# Tuning a nanobody against a Corynebacterium thioesterase

The target is a thioesterase from Corynebacterium: MARMVATVQERPLSAGEIAIFNAHNHGFGELLGLDFTFVSKDEVRAQLEVKPEHHQPWGAANGGLYCSIAESVGSIASFVAAAAPVVGINNNTDFIRSVSDGILEAVATPVQLGRRTHIWCIEMHQAGKLIARTNLRTMVNP

The starting binder is a nanobody, numbered sequentially along its chain: DVQLVESGGGLVQPGGSLRLSCAASESTIGFYSMAWYRQGPGEQRELVAVINSDLDIDYADSVKGRFTISRDNAKNMVYLLMSNLRPEDTAVYYCNRNGNRPWGQGTQVTVSS

Predicted starting complex, target first:
């Protein structure tokens, strides 16, 4: 993890480095089935296959899934950009379209990278359509 | 559940070649990075090679130039062609989708003079 943070300051992670990162991304990201696909200091991408475990009782993906994807992807993006510990302090997510299956693709890009706080935009798409959009505020060195 | 079944291991002399195969039980692997890992006696599992969905490839330094990873998404297969094998390549080789559990049983490769 620390070695990869140093690498990412110079270049995006390679396919092999991303595979190692994903293999060590235990906890909530693993529980969700989140799979990082691109990691750099100013852009992070991930994907997730929507499965029944992600559904609300009526069959569509729970709105909290989008919040959770964005929290994970945005926090990693913030951590990589800061090269320092971060915590999320606000997650504002708009639920735009419902989905029930297939691949969601998330892209985090910076809105503002301050010394003590970051704001990241996370857009989630399926087949080119915008599904959800998050502004995530993080605190650096909390 | 997606199951990954590794095959093609065996006993080979140094300098020899083997081709490992990984068969997936369901046809979803085209969306994912697929990788070969290995675990030698008393060692941690290590990444050997990865091929992502865009066909970008990365190899561990120890195997670069000797091993070739490839995929056939129509057949739901991933391959590892191993050439110029060395005793230090002796390990159980695992095919895996991006490090996610569960892991398969693996296939044993033994390189012995």
């Amino acid at each position: 993890m620390a070695r990869m943070v140093a690498t990412v300051q110079e270049r995006p992670l390679s396919a092999g480095e991303i595979a190692i990162f994903n293999a060590h991304n235990h906890g909530f990201g693993e529980l969700l089935g989140l799979d990082f696909t691109f990691v750099s200091k100013d852009e992070v991408r991930a994907q997730l296959e929507v499965k029944p475990e992600h559904h609300q009782p009526w069959g569509a993906a729970n709105g909290g899934l989008y919040c959770s994807i964005a929290e994970s992807v945005g926090s990693i993006a913030s951590f990589v950009a800061a090269a320092a510990p971060v915590v999320g302090i606000n997650n504002n997510t708009d639920f735009i379209r419902s989905v029930s299956d297939g691949i969601l693709e998330a892209v985090a890009t910076p809105v503002q990278l301050g010394r003590r706080t970051h704001i990241w935009c996370i857009e989630m798409h399926q087949a080119g359509k915008l599904i959800a959009r998050t502004n995530l505020r993080t605190m650096v060195n909390p | 559940d997606v199951q990954l079944v590794e095959s093609g291991g065996g006993l080979v002399q140094p300098g020899g070649s083997l081709r490992l195969s990984c068969a997936a039980s369901e046809s979803t692997i085209g969306f994912y990075s697929m990788a070969w890992y290995r675990q030698g006696p008393g060692e941690q599992r290590e990444l050997v090679a990865v091929i992502n969905s865009d066909l970008d490839i990365d190899y561990a330094d120890s195997v670069k130039g000797r091993f070739t990873i490839s995929r056939d998404n129509a057949k739901n297969m991933v391959y590892l062609l191993m050439s110029n094998l060395r005793p230090e390549d002796t390990a159980v080789y695992y095919c895996n989708r991006n490090g996610n559990r569960p892991w398969g049983q693996g296939t044993q490769v033994t390189v012995s003079s």

The site spans the target's helix from A15 to A23, nearby E30, and strand residues including D35, Q47, E49 and I103. Binder L47, V50 and D58 lie against the helix, F31 and Y32 meet the strands, N98 links helix and strand, and R101 forms a salt bridge with target E30.

All structures and outcomes here are computed predictions, with no affinity measurements behind them. Each variant is built on and compared with the best design so far, called the reference.

## Contacts along the helix and strands

What happens when the binder changes N to R at position 98, in CDR3? The variant is a far poorer predicted binder. N98 hydrogen bonds to target N22 and D35, whereas R98 yields no reliable model of the complex. Arginine could pair with D35 in principle, but is probably too long for this spot.

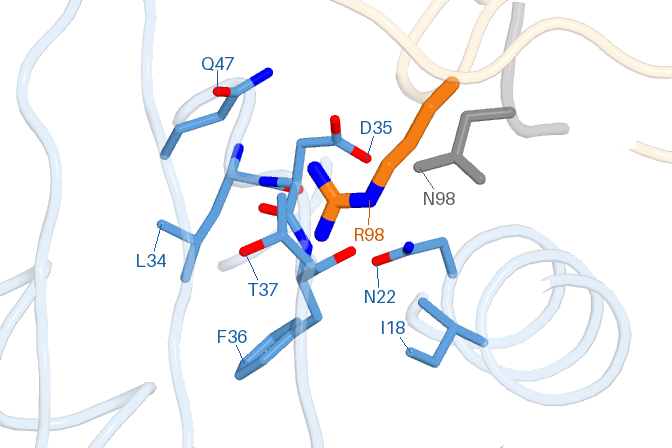
N to R at position 98, overlaid on the earlier pose near target N22, D35 and F36, with the old side chain gray, the new one orange and the target blue. Each close-up shows one of several predicted models, with close polar atoms joined by dashes; the text goes by what most predictions agree on, which may be fewer bonds.

How does D to I at position 58, in CDR2, fare? It gives a far poorer predicted binder. D58 rests on target A15 and G16 and hydrogen bonds to S14 and the G16 backbone. Isoleucine's side chain cannot make such bonds, and the binder's placement becomes uncertain.

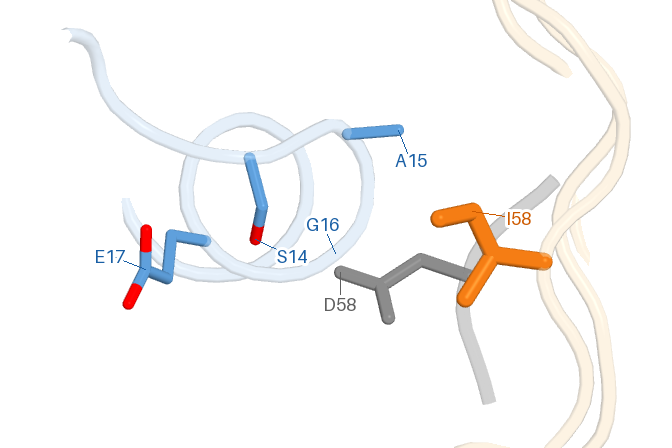
D to I at position 58, beside target S14, A15 and G16.

And an aromatic ring, with D to F at position 58? This is a poorer predicted binder, though the drop is smaller. No dependable pose emerges, suggesting that extra nonpolar surface cannot substitute for the aspartate's hydrogen bonds.

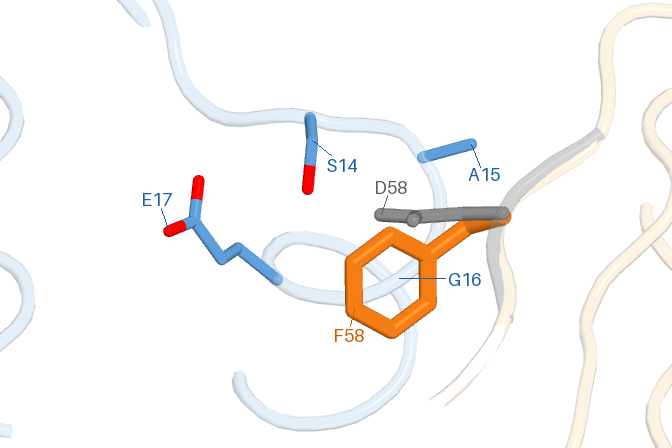
D to F at position 58, overlaid on the earlier pose beside target S14 to E17.

What about V to G at position 50 together with G to F at position 99? The pair makes a far poorer predicted binder, with no trustworthy pose. Binder V50 sits against target A15 and A19, while G99 only grazes A23. Lost packing, a crowding ring or both could be responsible.

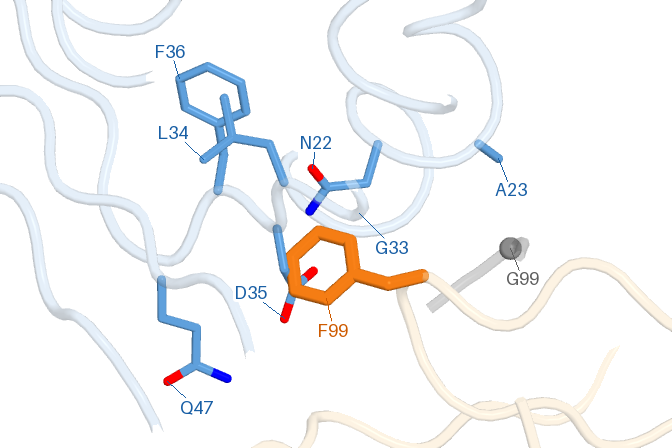
G to F at position 99, overlaid on the earlier pose near target N22, A23 and D35.

Where do Y to H at position 32, in CDR1, and N to E at position 98 lead? The result is a far poorer predicted binder whose position is unresolved. Both Y32, bonded to target E49, and N98, bonded to N22 and D35, are gone. Glutamate may repel D35, but the two effects cannot be separated.

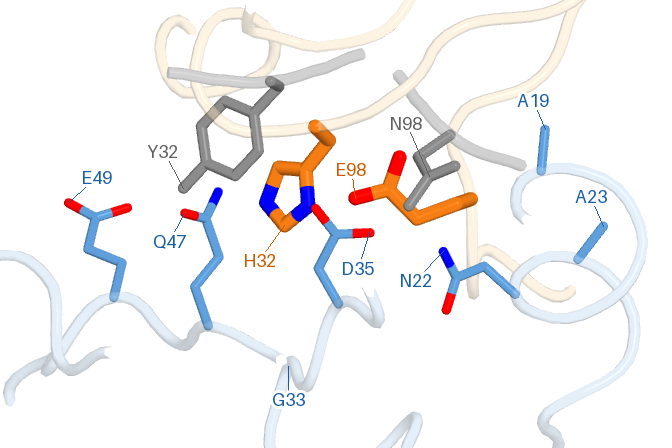
Y to H at position 32 and N to E at position 98, near target N22, D35 and E49.

## CDR2 and the start of the helix

What does D to E at position 56 do? It produces a better predicted binder, which becomes the reference. Binder D56 has no consistent target contact, and the longer E56 just brushes A15. Meanwhile, the salt bridge from binder R101 to target E30 disappears, so the contacts do not explain the gain.

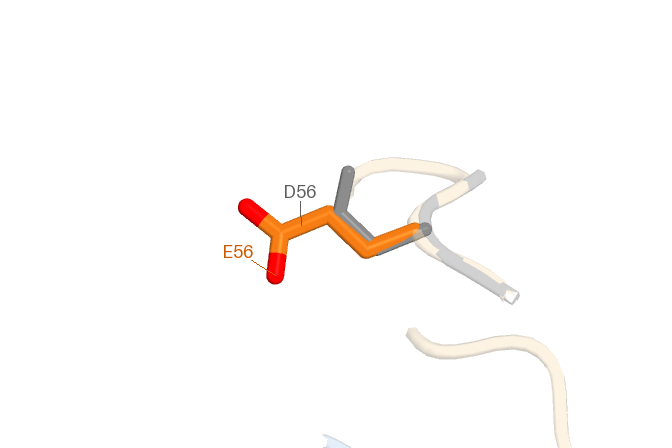
D to E at position 56, with no target residue near enough to draw.

Does a small polar side chain serve, with D to S at position 58? The variant is a poorer predicted binder and lacks a convincing pose. Serine can hydrogen bond, but is shorter and uncharged. Aspartate probably reaches both target S14 and G16 more readily, and its charge suits the exposed backbone NH groups at a helix's start.

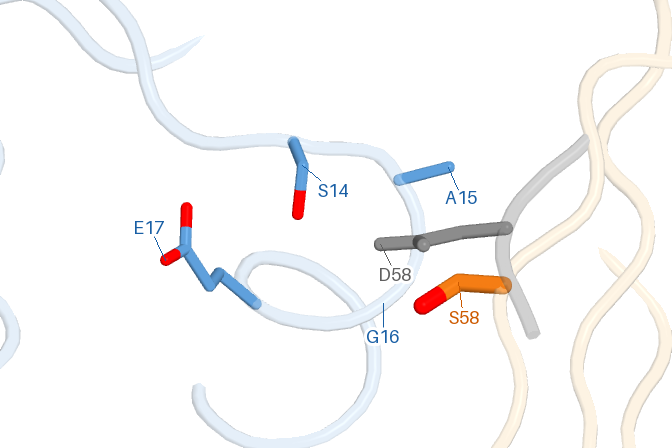
D to S at position 58, beside target S14, A15 and G16.

What follows from D to L at position 58 plus G to L at position 99? A far poorer predicted binder results, with no secure placement. One leucine removes the bonds to target S14 and G16, and the other adds bulk near A23. This pairing cannot apportion the loss.

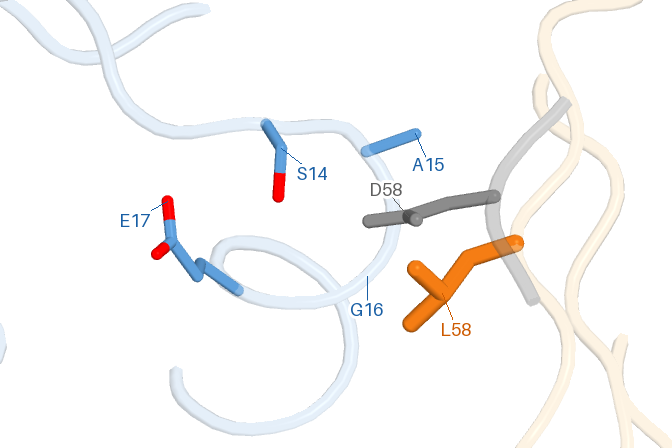
D to L at position 58, beside target S14 to E17.

## Around target D35 and the rim of the site

How does the binder respond to S to A at position 33 with N to S at position 98? It is a better predicted binder, and both replacements enter the reference. Position 33 makes no lasting target contact before or after. S98 keeps the hydrogen bond to target D35 but gives up asparagine's packing against N22, so no new contact accounts for the improvement.

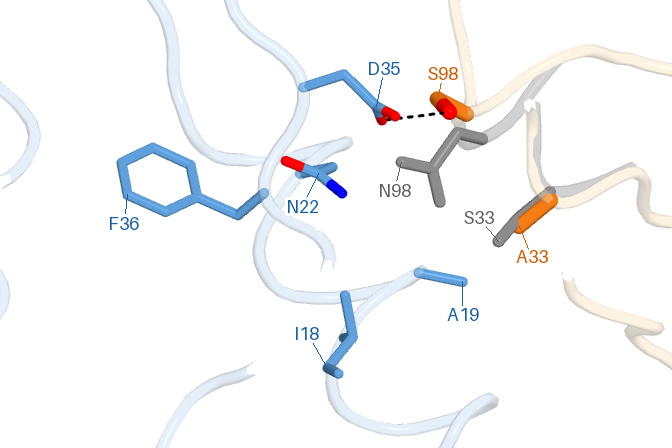
S to A at position 33 and N to S at position 98, near target A19, N22 and D35.

What comes of S to L at position 98? Leucine makes a far poorer predicted binder, and the complex is no longer modelled reliably. It has no side-chain donor to replace serine's bond to target D35, and may leave that carboxylate covered without a partner.

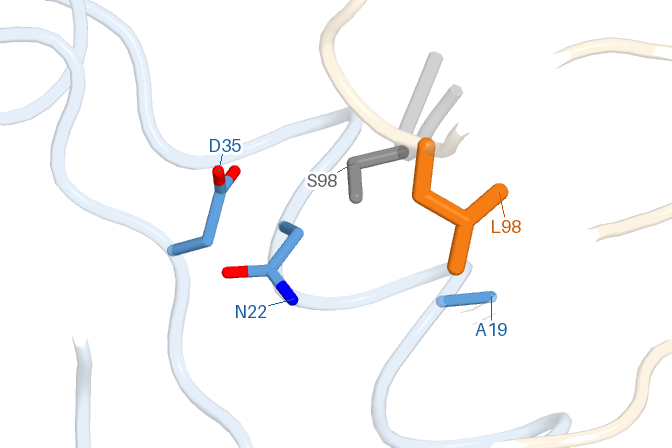
S to L at position 98, near target A19, N22 and D35.

And E to M at position 56? This variant is a poorer predicted binder. Both side chains only skim target A15, so the contacts offer no explanation. A charged residue may simply suit this peripheral position better.

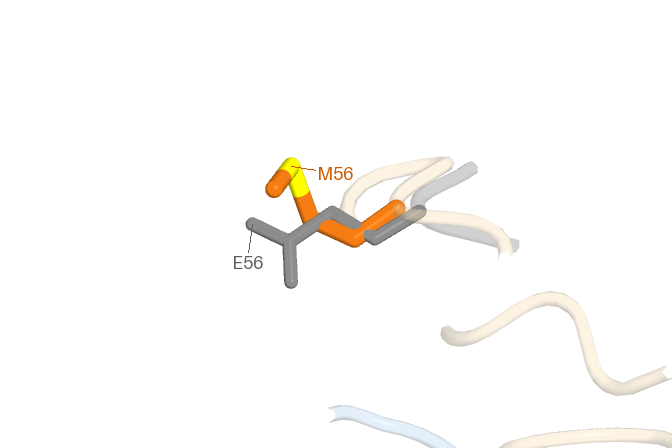
E to M at position 56, with no target residue within drawing range.

What is the effect of Y to E at position 32? The outcome is a far poorer predicted binder with an uncertain pose. In the current reference, Y32 lies against target D35. Glutamate removes the ring and brings negative charge near D35 and E49, which probably repel it.

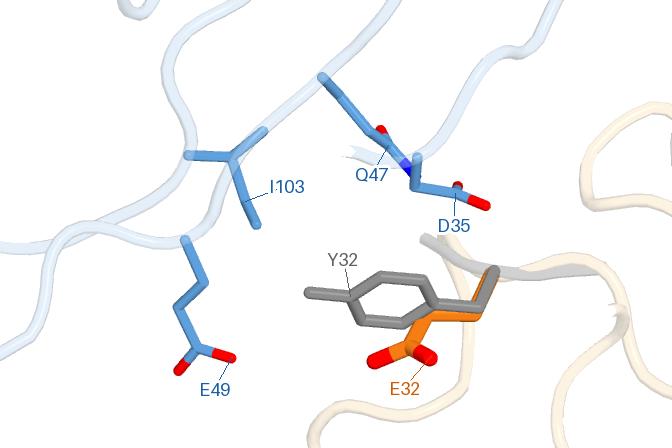
Y to E at position 32, overlaid on the earlier pose near target D35, Q47, E49 and I103.

What does S to N at position 98 bring? This is a far better predicted binder and the new reference. Where serine only bonds to target D35, asparagine also packs against it, bonds to the F36 backbone and uses its own backbone to bond to N22. An amide, both donor and acceptor, seems well matched here.

The design now differs from the earlier E56 reference only by binder A33, so that replacement helps in its own right, perhaps by adjusting how the loops sit.

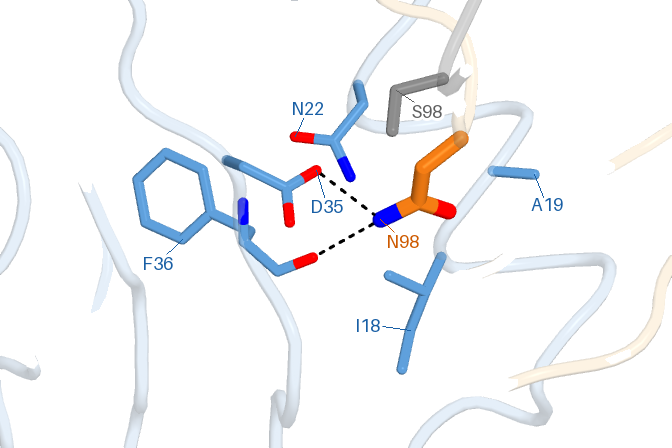
S to N at position 98, near target N22, D35 and F36.

How much does a hydroxyl matter, with Y to F at position 32? Removing it gives a far poorer predicted binder. F32 still lies against target D35 and adds I103, while binder T28 gains a bond to E49 and V50 touches A19. However, N98 loses its bonds to N22 and the F36 backbone. The hydroxyl may help maintain the arrangement that N98 needs.

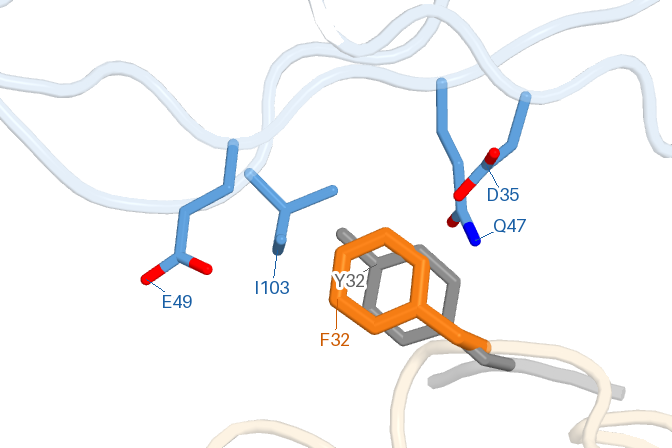
Y to F at position 32, near target D35, E49 and I103.

## Facing target S14 and G16

What about reversing a charge, with D to R at position 58? The variant is a far poorer predicted binder, with no credible pose. Long, positive arginine is a donor, and probably cannot take over where aspartate accepts bonds from target S14 and G16.

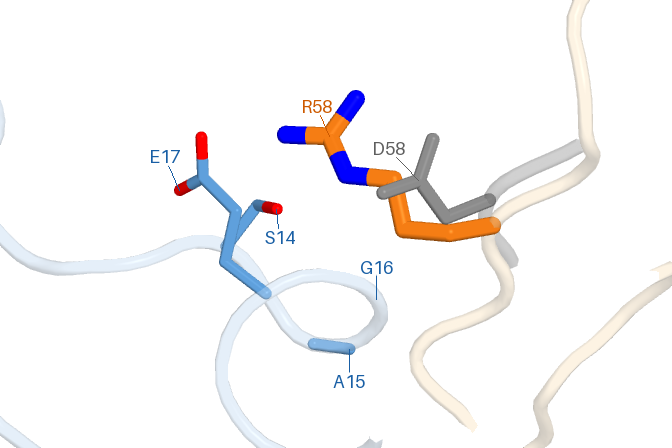
D to R at position 58, beside target S14, A15 and G16.

How does D to L at position 58 behave alone? It is a far poorer predicted binder, again without a reliable pose. Leucine roughly matches aspartate's shape but cannot bond to target S14 or G16, which points to polar chemistry as the requirement.

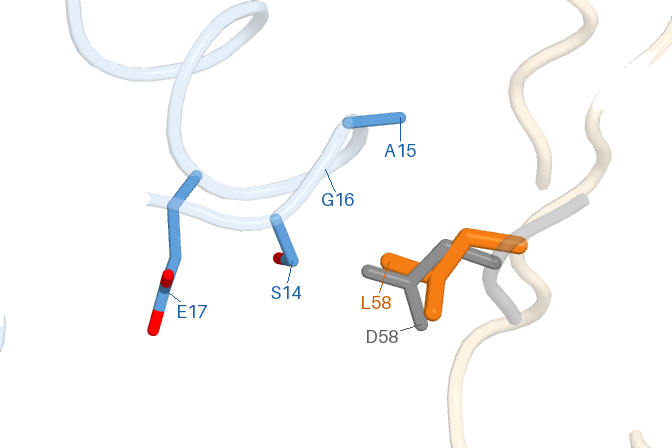
D to L at position 58, shown with target S14 to E17.

## What the target favors

The best design carries S to A at position 33 and D to E at position 56, and retains the original N98. It is a far better predicted binder than the start, with a confidently modelled interface: DVQLVESGGGLVQPGGSLRLSCAASESTIGFYAMAWYRQGPGEQRELVAVINSDLEIDYADSVKGRFTISRDNAKNMVYLLMSNLRPEDTAVYYCNRNGNRPWGQGTQVTVSS

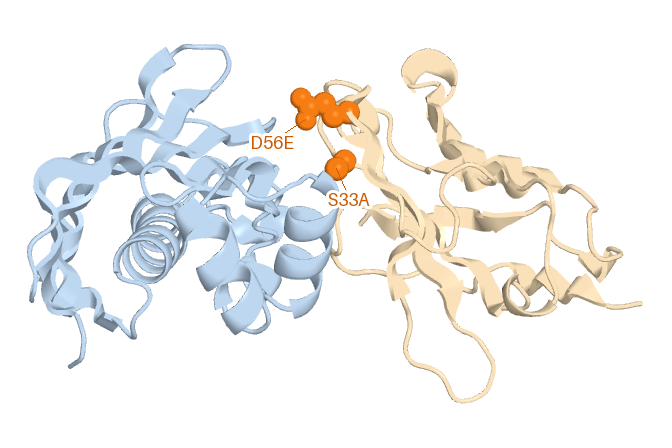
The final complex, with the target pale blue, the binder pale orange and the side chains that differ from the start as orange spheres.

The predictions favor a binder that keeps aspartate at 58 for target S14 and G16, asparagine at 98 for N22, D35 and F36, and tyrosine at 32 against D35. Alanine at 33 and glutamate at 56 are preferred despite little or no direct contact.

In the final model, binder L47 and V50 supply nonpolar packing on the helix, F31 meets Q47 and I103, N100 bonds to D35, and R101 again pairs with E30. None of these is varied alone, so their best side chains remain open.

The predictions argue against nonpolar, positive or shorter side chains at 58, arginine or leucine at 98, methionine at 56, and glutamate or even phenylalanine at 32. Bulk at 99 is suspect, though only tried alongside other replacements. Overall, they favor well-placed hydrogen bonds at the start of the helix and around D35 over added hydrophobic surface.